Q: The target is a DUF4129 domain-containing protein from Chryseobacterium.

Target sequence: MKFEKSGDFRSAVRYQFLFVLKKLSDKKLITWNPEKTNKDYVAELQTSHLKNAFYDLSYIFDYVWYGEFTIDEESYIKFKNQYQSFKA

Starting minibinder: MLDVEILDVEQISPKLRLIRVRVKTESGKVLQVVIILSKEEKVSPEFIKELAKEAVEIYLKNGGKPPVVEFEFGDFKIYIESRNEIYKEVFEQ

Here is the predicted structure of the unmutated complex.
């Protein structure tokens, strides 16, 4: 990823999260709508497993993107692994 | 005019919370405004709505670009996302 190579791990986490949303939409597990929030998408998911997993990924996104801290590579790798292990 | 609705409040760290506000234009443009503030800051819903409205008005007067912008407004850090444009970037690629 372009952002990973430049060390912009905050932006890299954002794109990982957006990719999860794209996967869910491609599989028709959610319907993307500009008026919806991530909580709306949690409600649309059918199983407790998907709801809990997506909620955790959404919280990581909010923590990383809106939080006041610099994410280092070690932390990014942990978050990336969690995003990439997500199975819809 | 602008249609403004507070969507939720979330604590994102020991010291910070965020407030999500949806702002819609008459043309159907959907903007999500995220306001980051100290957990201890006391604000009214009316103040939050007006702050979001004002931030969006400035964003739109400056051309409504880029699709994701972050800036400071007084003591508040504010993010504005053009939800229609984010959809295009993610799903139409």
């Amino acid at each position: 990823m372009k952002f990973e190579k430049s060390g912009d791990f905050r932006s890299a986490v954002r794109y990982q999260f957006l990719f999860v949303l794209k996967k869910l939409s491609d599989k028709k597990l959610i319907t993307w709508n500009p008026e919806k929030t991530n909580k709306d998408y949690v409600a649309e998911l059918q199983t407790s497993h998907l709801k809990n997993a997506f909620y955790d990924l959404s919280y990581i996104f909010d923590y990383v993107w809106y939080g006041e801290f610099t994410i280092d590579e070690e932390s990014y790798i942990k978050f990336k692994n969690q995003y990439q292990s997500f199975k819809a | 005019m602008l249609d403004v609705e507070i969507l939720d409040v979330e604590q994102i760290s020991p010291k910070l919370r965020l407030i999500r506000v949806r702002v819609k234009t008459e043309s159907g443009k959907v903007l999500q405004v995220v306001i980051i503030l100290s957990k201890e800051e006391k604000v009214s819903p009316e103040f939050i709505k007006e702050l979001a409205k004002e931030a969006v008005e400035i964003y739109l007067k400056n051309g409504g670009k880029p699709p994701v912008v972050e800036f400071e407004f007084g003591d508040f850090k504010i993010y504005i996302e053009s939800r229609n444009e984010i959809y295009k970037e993610v799903f139409e690629q």

A: Every structure here, and every gain, loss or lack of change in binding, is computed rather than measured.

Q: What does mutating the binder's Arg20 to Asp do?

A: Predicted binding is weaker. Arg20, on the second strand, forms a salt bridge with the target's Asp62, whereas Asp only grazes the target's Thr37. A short, negative side chain probably suits this acidic neighbor poorly. The starting design remains the parent, the best so far and the base for the next mutation.

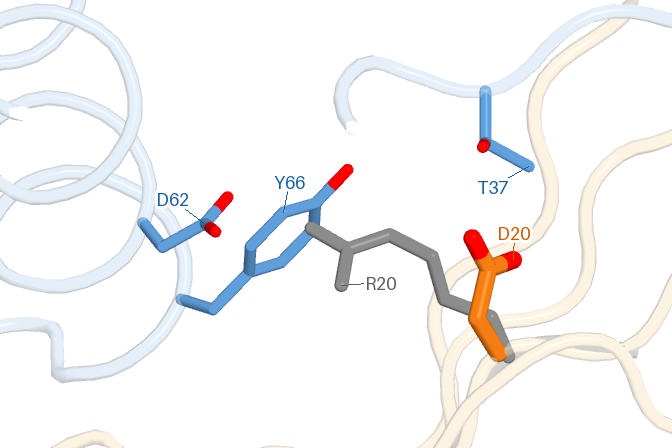
Arg20 to Asp near the target's Thr37, Asp62 and Tyr66, with the old side chain gray, the new one orange and target residues blue. Throughout, dashed lines are the polar contacts of just the one model drawn; the text follows the consensus of the predictions, so the two can differ.

Q: And Ile36 to Trp, on the third strand?

A: This design is predicted to bind worse. Ile36 rests against the target's Tyr66, but Trp hardly reaches it, and the binder's Ile12 loses its own contact there. The bulky ring may disturb the fit around that tyrosine.

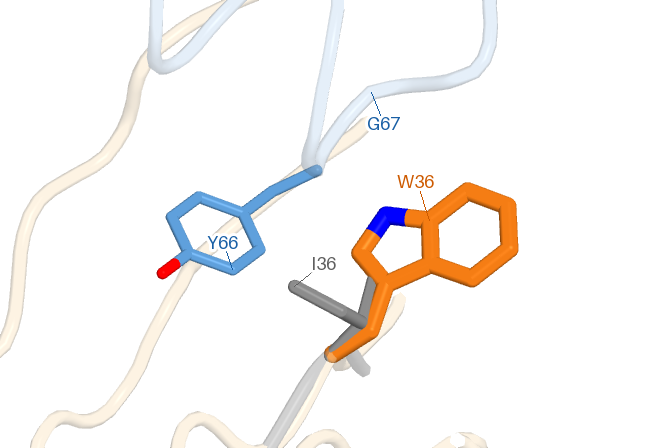
Ile36 to Trp, with the target's Tyr66 and Gly67.

Q: What about Arg83 to Gln with Phe91 to Glu, both in the second helix?

A: Predicted binding is about the same, so the parent stays. Gln83 keeps the contact with the target's Pro34. Phe91 lies against the target's Leu21, Lys22, Ser25 and Trp32, while Glu forms a salt bridge to Lys22 and approaches the negative Asp26. The bridge may offset the lost packing, though the two mutations' effects cannot be separated.

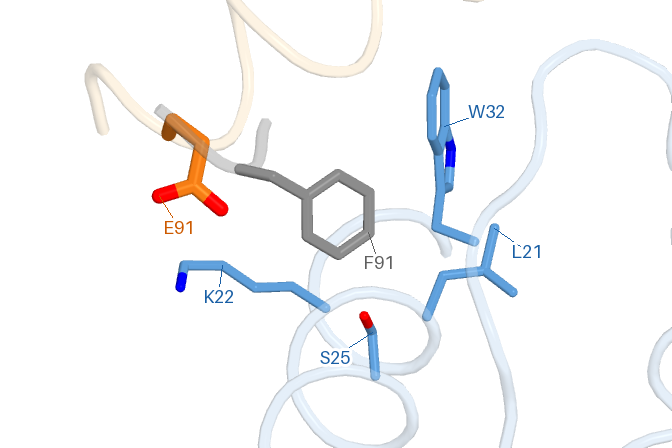
Phe91 to Glu, with the target's Leu21, Lys22, Ser25 and Trp32.

Q: How does Asp8 to Ala fare?

A: It is predicted to destabilize the complex. Asp8, on the first strand, touches the target's Lys39 and pairs with its charge. Ala makes no lasting contact, which likely explains the cost.

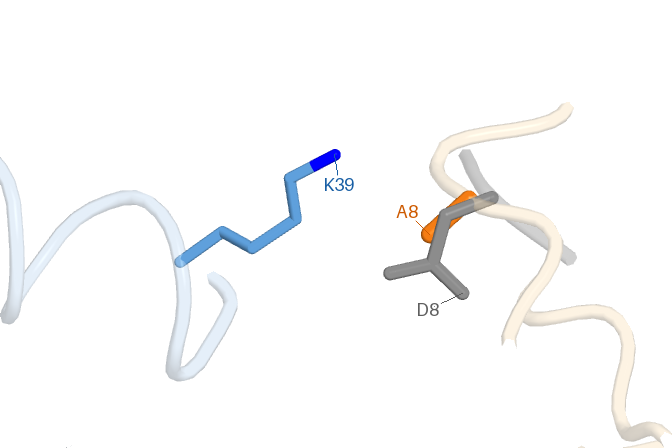
Asp8 to Ala, with the target's Lys39.

Q: And Tyr87 to Lys, in the second helix?

A: Predicted binding is stronger, and this becomes the parent. Tyr87 contacts the target's Trp32, while Lys reaches both Trp32 and Pro34. The binder's Arg83 also gains hydrogen bonds to the target backbone at Pro34 and Lys36. A slender, flexible side chain may let the helix settle against this loop.

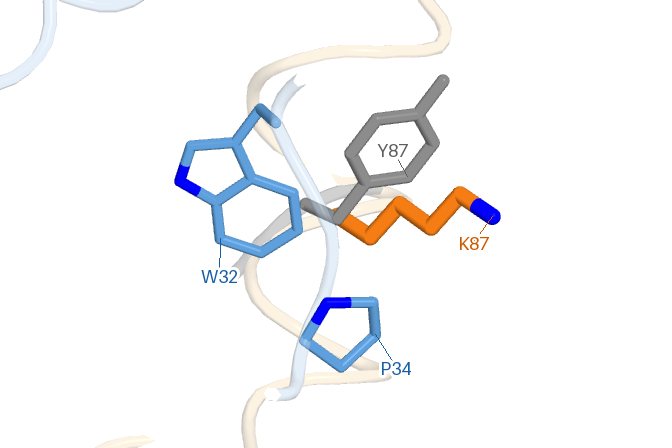
Tyr87 to Lys, with the target's Trp32 and Pro34.

Q: What happens next door with Ile86 to Met?

A: The design is predicted to bind worse. Ile86 leans on the target's Trp32, but Met meets Leu18 instead, and the binder's Arg83 loses its hydrogen bond to Pro34. The compact, branched Ile may seat the helix better.

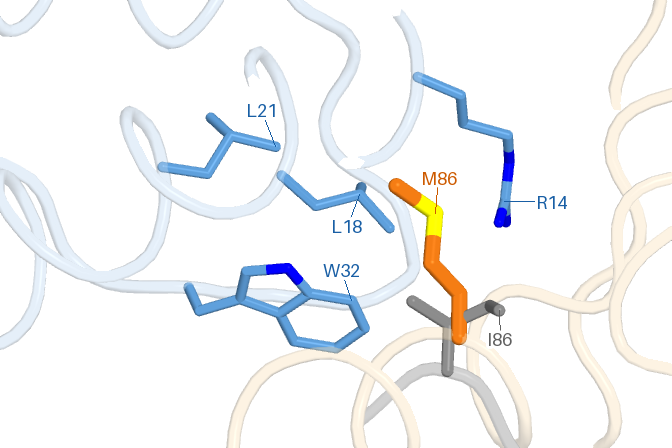
Ile86 to Met, with the target's Arg14, Leu18, Leu21 and Trp32.

Q: And Glu81 to Tyr, on the fifth strand?

A: Predicted binding is far weaker. Glu81 forms a salt bridge with the target's Arg14 in the parent. With Tyr, the binder cannot be placed reliably, so its contacts are unknown. Swapping a charge for a large ring could crowd the site, but that is a guess.

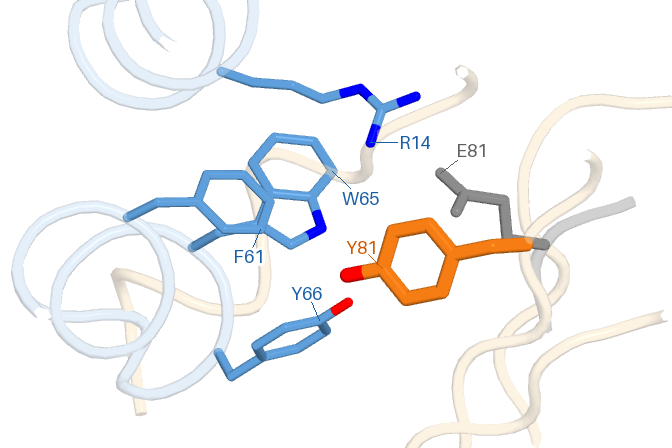
Glu81 to Tyr laid onto the parent's pose, with the target's Arg14, Phe61, Trp65 and Tyr66.

Q: What about Glu10 to Asp together with Val90 to Ile?

A: The pair is predicted to stabilize the complex and is carried forward. On the first strand, Asp10 stops pressing against the target's Asp62, though it stays near that like charge, and gains a salt bridge to Lys39. In the second helix, Val90 touches only the target's Leu18, whereas the larger Ile also reaches Leu21, Lys22 and Trp32. Better charge pairing, fuller packing or both could be responsible.

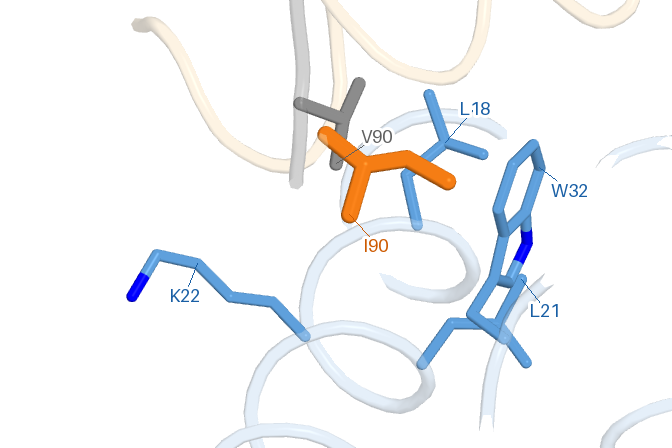
Val90 to Ile, with the target's Leu18, Leu21, Lys22 and Trp32.

Q: Does Lys77 to Arg, on the fifth strand, change anything?

A: Predicted binding is essentially unchanged, and Lys stays. Both form a salt bridge with the target's Glu68. Arg also lies against that residue and donates a hydrogen bond to the target backbone at Tyr66, to no evident benefit.

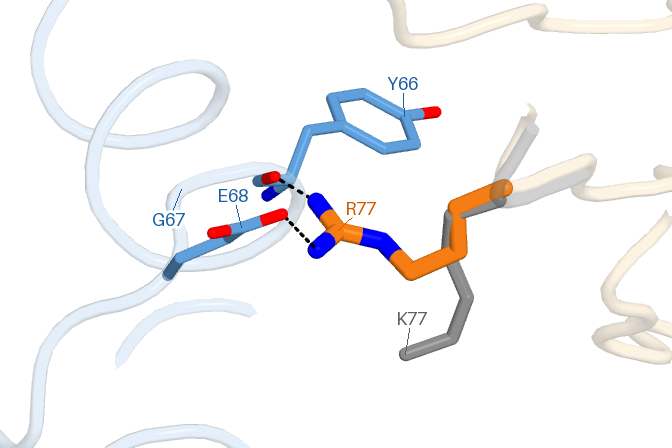
Lys77 to Arg, with the target's Tyr66, Gly67 and Glu68.

Q: And Ile36 to Val?

A: This design is predicted to bind better and becomes the parent. Val only brushes the target's Tyr66, but the binder's Leu18 gains contact with the target's Asp62, and the Glu81 salt bridge to Arg14 returns. Trp also has little contact with Tyr66 and fares worse, so size may be what matters, with a smaller side chain letting its neighbors settle.

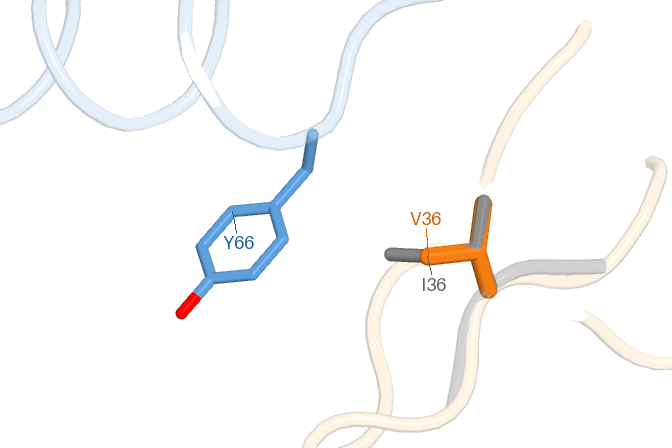
Ile36 to Val, with the target's Tyr66.

Q: How about Arg22 to Lys, on the second strand?

A: Predicted binding is weaker. Both lie against the target's Glu35, but Arg donates a hydrogen bond to its backbone, while Lys forms a salt bridge with its side chain. In this parent, the backbone bond may be worth more.

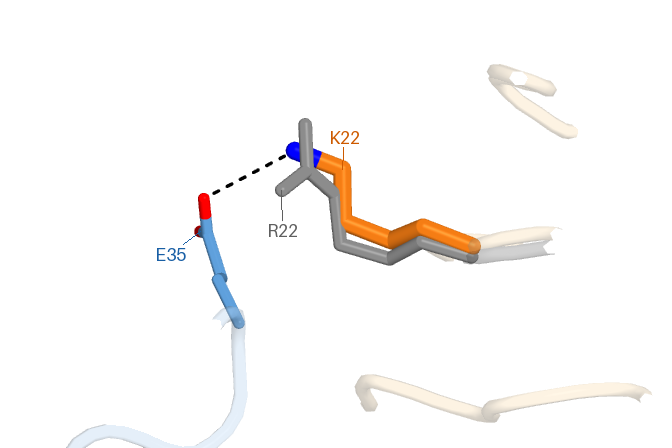
Arg22 to Lys, with the target's Glu35.

Q: What if Lys77 to Arg is combined with Arg83 to Met?

A: The design is predicted to bind about as well as the parent, which stays. Lys77 now has no persistent contact, and Arg engages the target's Glu68 and Tyr66 backbone. Met83 gives up the hydrogen bonds to the target's Pro34 and Lys36 but lies against Trp32 and Pro34.

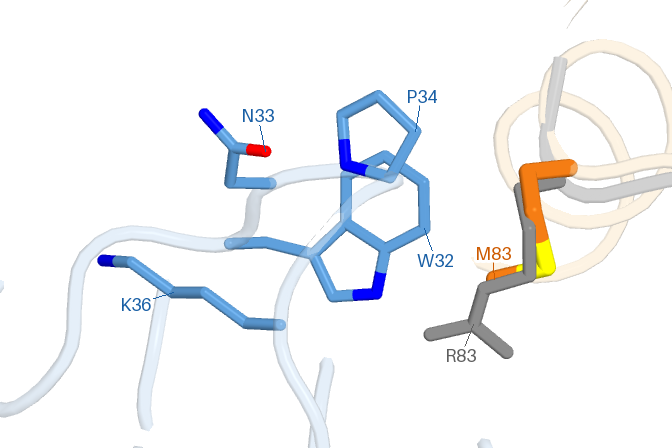
Arg83 to Met, with the target's Trp32, Asn33, Pro34 and Lys36.

Q: And Asp75 to Gly?

A: Predicted binding holds level, and Asp stays. Neither residue in this binder loop keeps contact with the target, and the contacts that shift along the second helix seem to balance out.

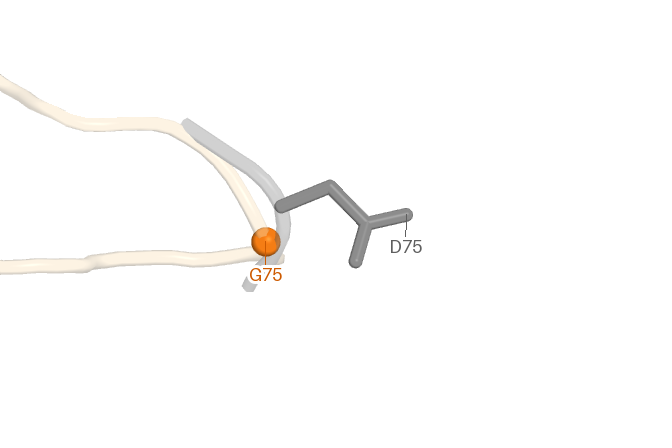
Asp75 to Gly, with no target residue near enough to draw.

Q: What about Arg22 to Lys with Glu70 to Lys?

A: The complex is predicted to be about as stable, so neither is kept. Lys22 again trades the backbone bond for a salt bridge with the target's Glu35. On the fourth strand, position 70 switches partners from the target's Arg10 to Glu68. Since Lys22 alone is unfavorable, Lys70 may compensate.

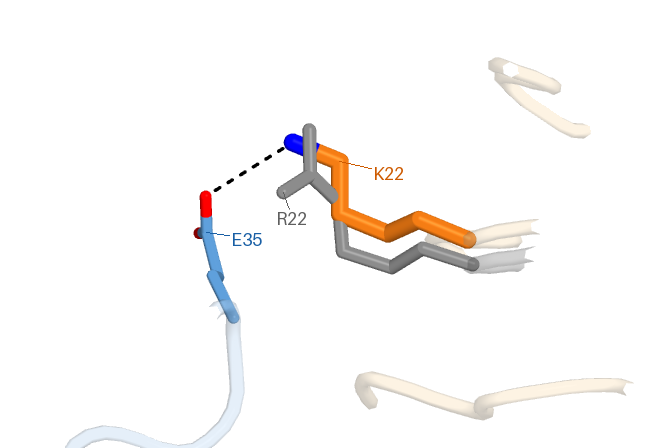
Arg22 to Lys, with the target's Glu35.

Q: And Arg22 to Lys with Lys77 to Arg?

A: Together they are predicted to destabilize the complex. Arg77 engages the target's Glu68 and Tyr66, but Lys22 lacks the backbone bond to the target's Glu35, and the binder's Lys24 no longer rests against that residue. Lys22 is the likelier cause, given its result alone.

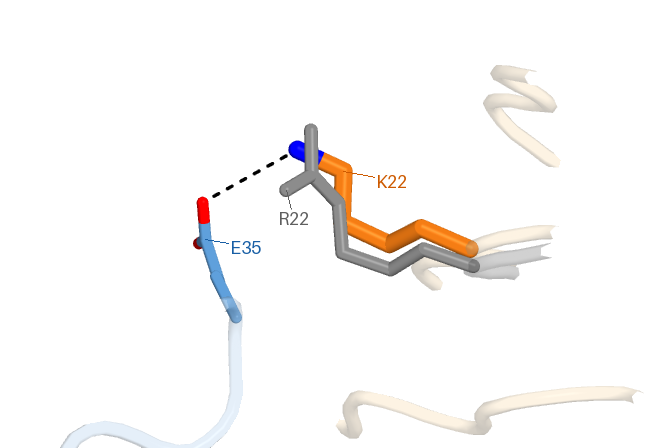
Arg22 to Lys, shown with Glu35 of the target.

Q: What does Phe91 to Gln do?

A: The design is predicted to bind much worse. The ring's contacts with the target's Leu21, Lys22, Ser25 and Trp32 vanish, and Gln makes no stable replacement. Glu at this position can pair with the charge of Lys22, which neutral Gln cannot. That may explain the contrast, although the Glu design has a different parent and a second mutation.

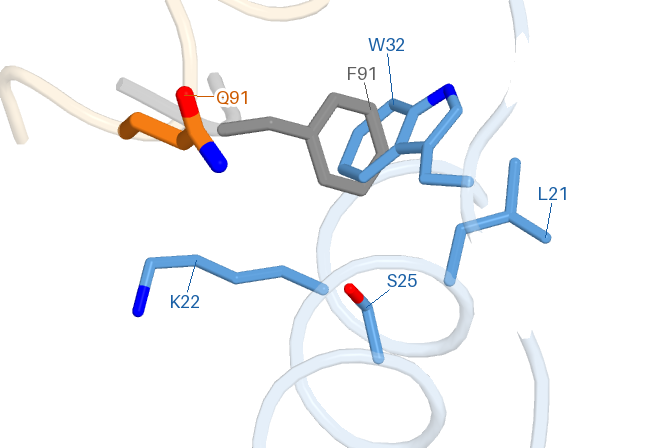
Phe91 to Gln, with the target's Leu21, Lys22, Ser25 and Trp32.

Q: How does Glu70 to Lys fare with Arg83 to Met?

A: Predicted binding is comparable, and the parent stays. Lys70 again pairs with the target's Glu68 instead of Arg10, and Met83 touches the target's Pro34 without the backbone bonds. Either charge at position 70 apparently finds a partner.

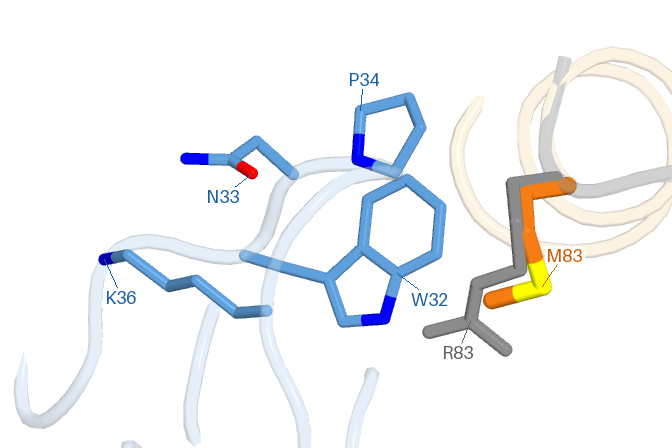
Arg83 to Met, with the target's Trp32, Asn33, Pro34 and Lys36.

Q: And Leu7 to Phe, on the first strand?

A: No real change in binding is predicted, so Leu stays. Both rest on the target's Thr37, and the larger ring finds no additional partner.

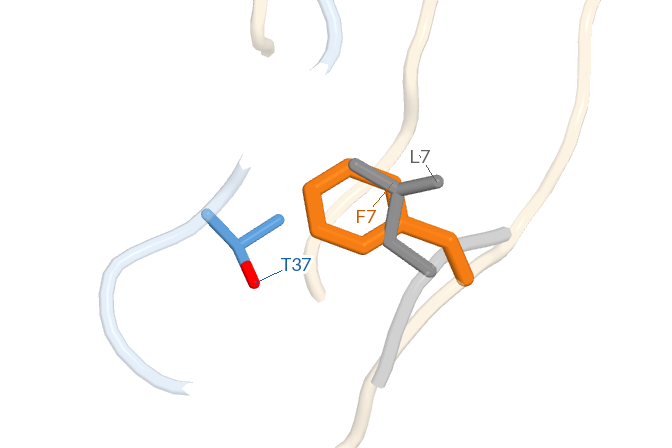
Leu7 to Phe, with the target's Thr37.

Q: What about Arg83 to Met alone?

A: It is predicted to bind much like the parent and is not kept. Met still touches the target's Pro34 but loses the backbone bonds to Pro34 and Lys36. Meanwhile, the binder's Asp8 and Val9 gain hydrogen bonds to the target's Thr37 and Lys39, perhaps making up the difference.

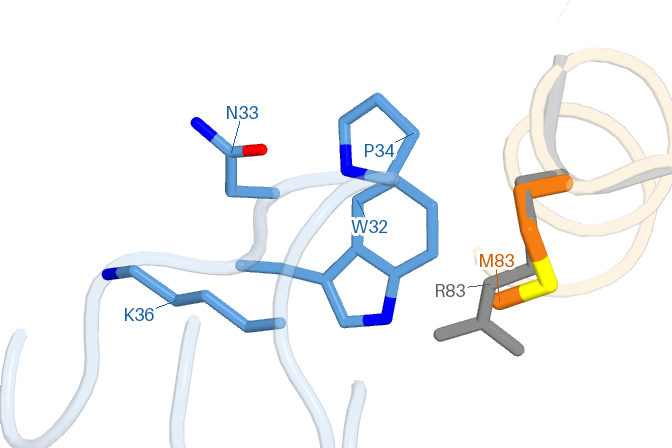
Arg83 to Met, beside the target's Trp32, Asn33, Pro34 and Lys36.

Q: Which design is best overall?

A: The one carrying Glu10 to Asp, Ile36 to Val, Tyr87 to Lys and Val90 to Ile. Its predicted binding is far stronger than the starting design's, and its interface is modelled with confidence.

Final sequence: MLDVEILDVDQISPKLRLIRVRVKTESGKVLQVVIVLSKEEKVSPEFIKELAKEAVEIYLKNGGKPPVVEFEFGDFKIYIESRNEIKKEIFEQ

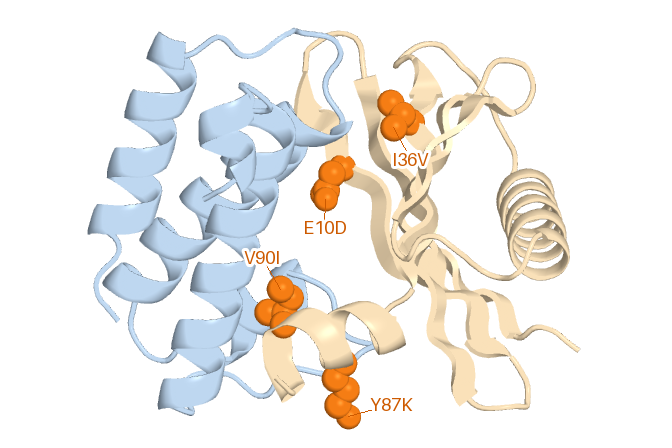
The whole final complex, with the target pale blue, the binder pale orange and the side chains that differ from the start as orange spheres.

Q: What does this target want from a binder?

A: The predictions favor a helix that covers the target's Leu18, Leu21, Lys22 and Trp32 with hydrophobic side chains: Ile86, Phe91 and possibly Ile rather than Val at 90. Beside them, a flexible Lys87 is preferred to Tyr. Around the target's Tyr66, the binder's Ile12, Leu18, Val34 and Tyr79 provide the packing, with a small side chain at 36.

On the strands, the predictions favor acidic residues at binder positions 8 and 10 near the target's Lys39, Arg20 opposite Asp62, and Arg22 reaching the Glu35 backbone. Glu81 faces the target's Arg14, though that salt bridge is often lost without penalty. Binder positions 7, 70, 75, 77 and 83 appear tolerant of the mutations tried.

The predictions argue most strongly against Tyr at 81 and Gln at 91. They also disfavor bulk at 36, an acid at 20, Ala at 8, Met at 86 and, usually, Lys at 22.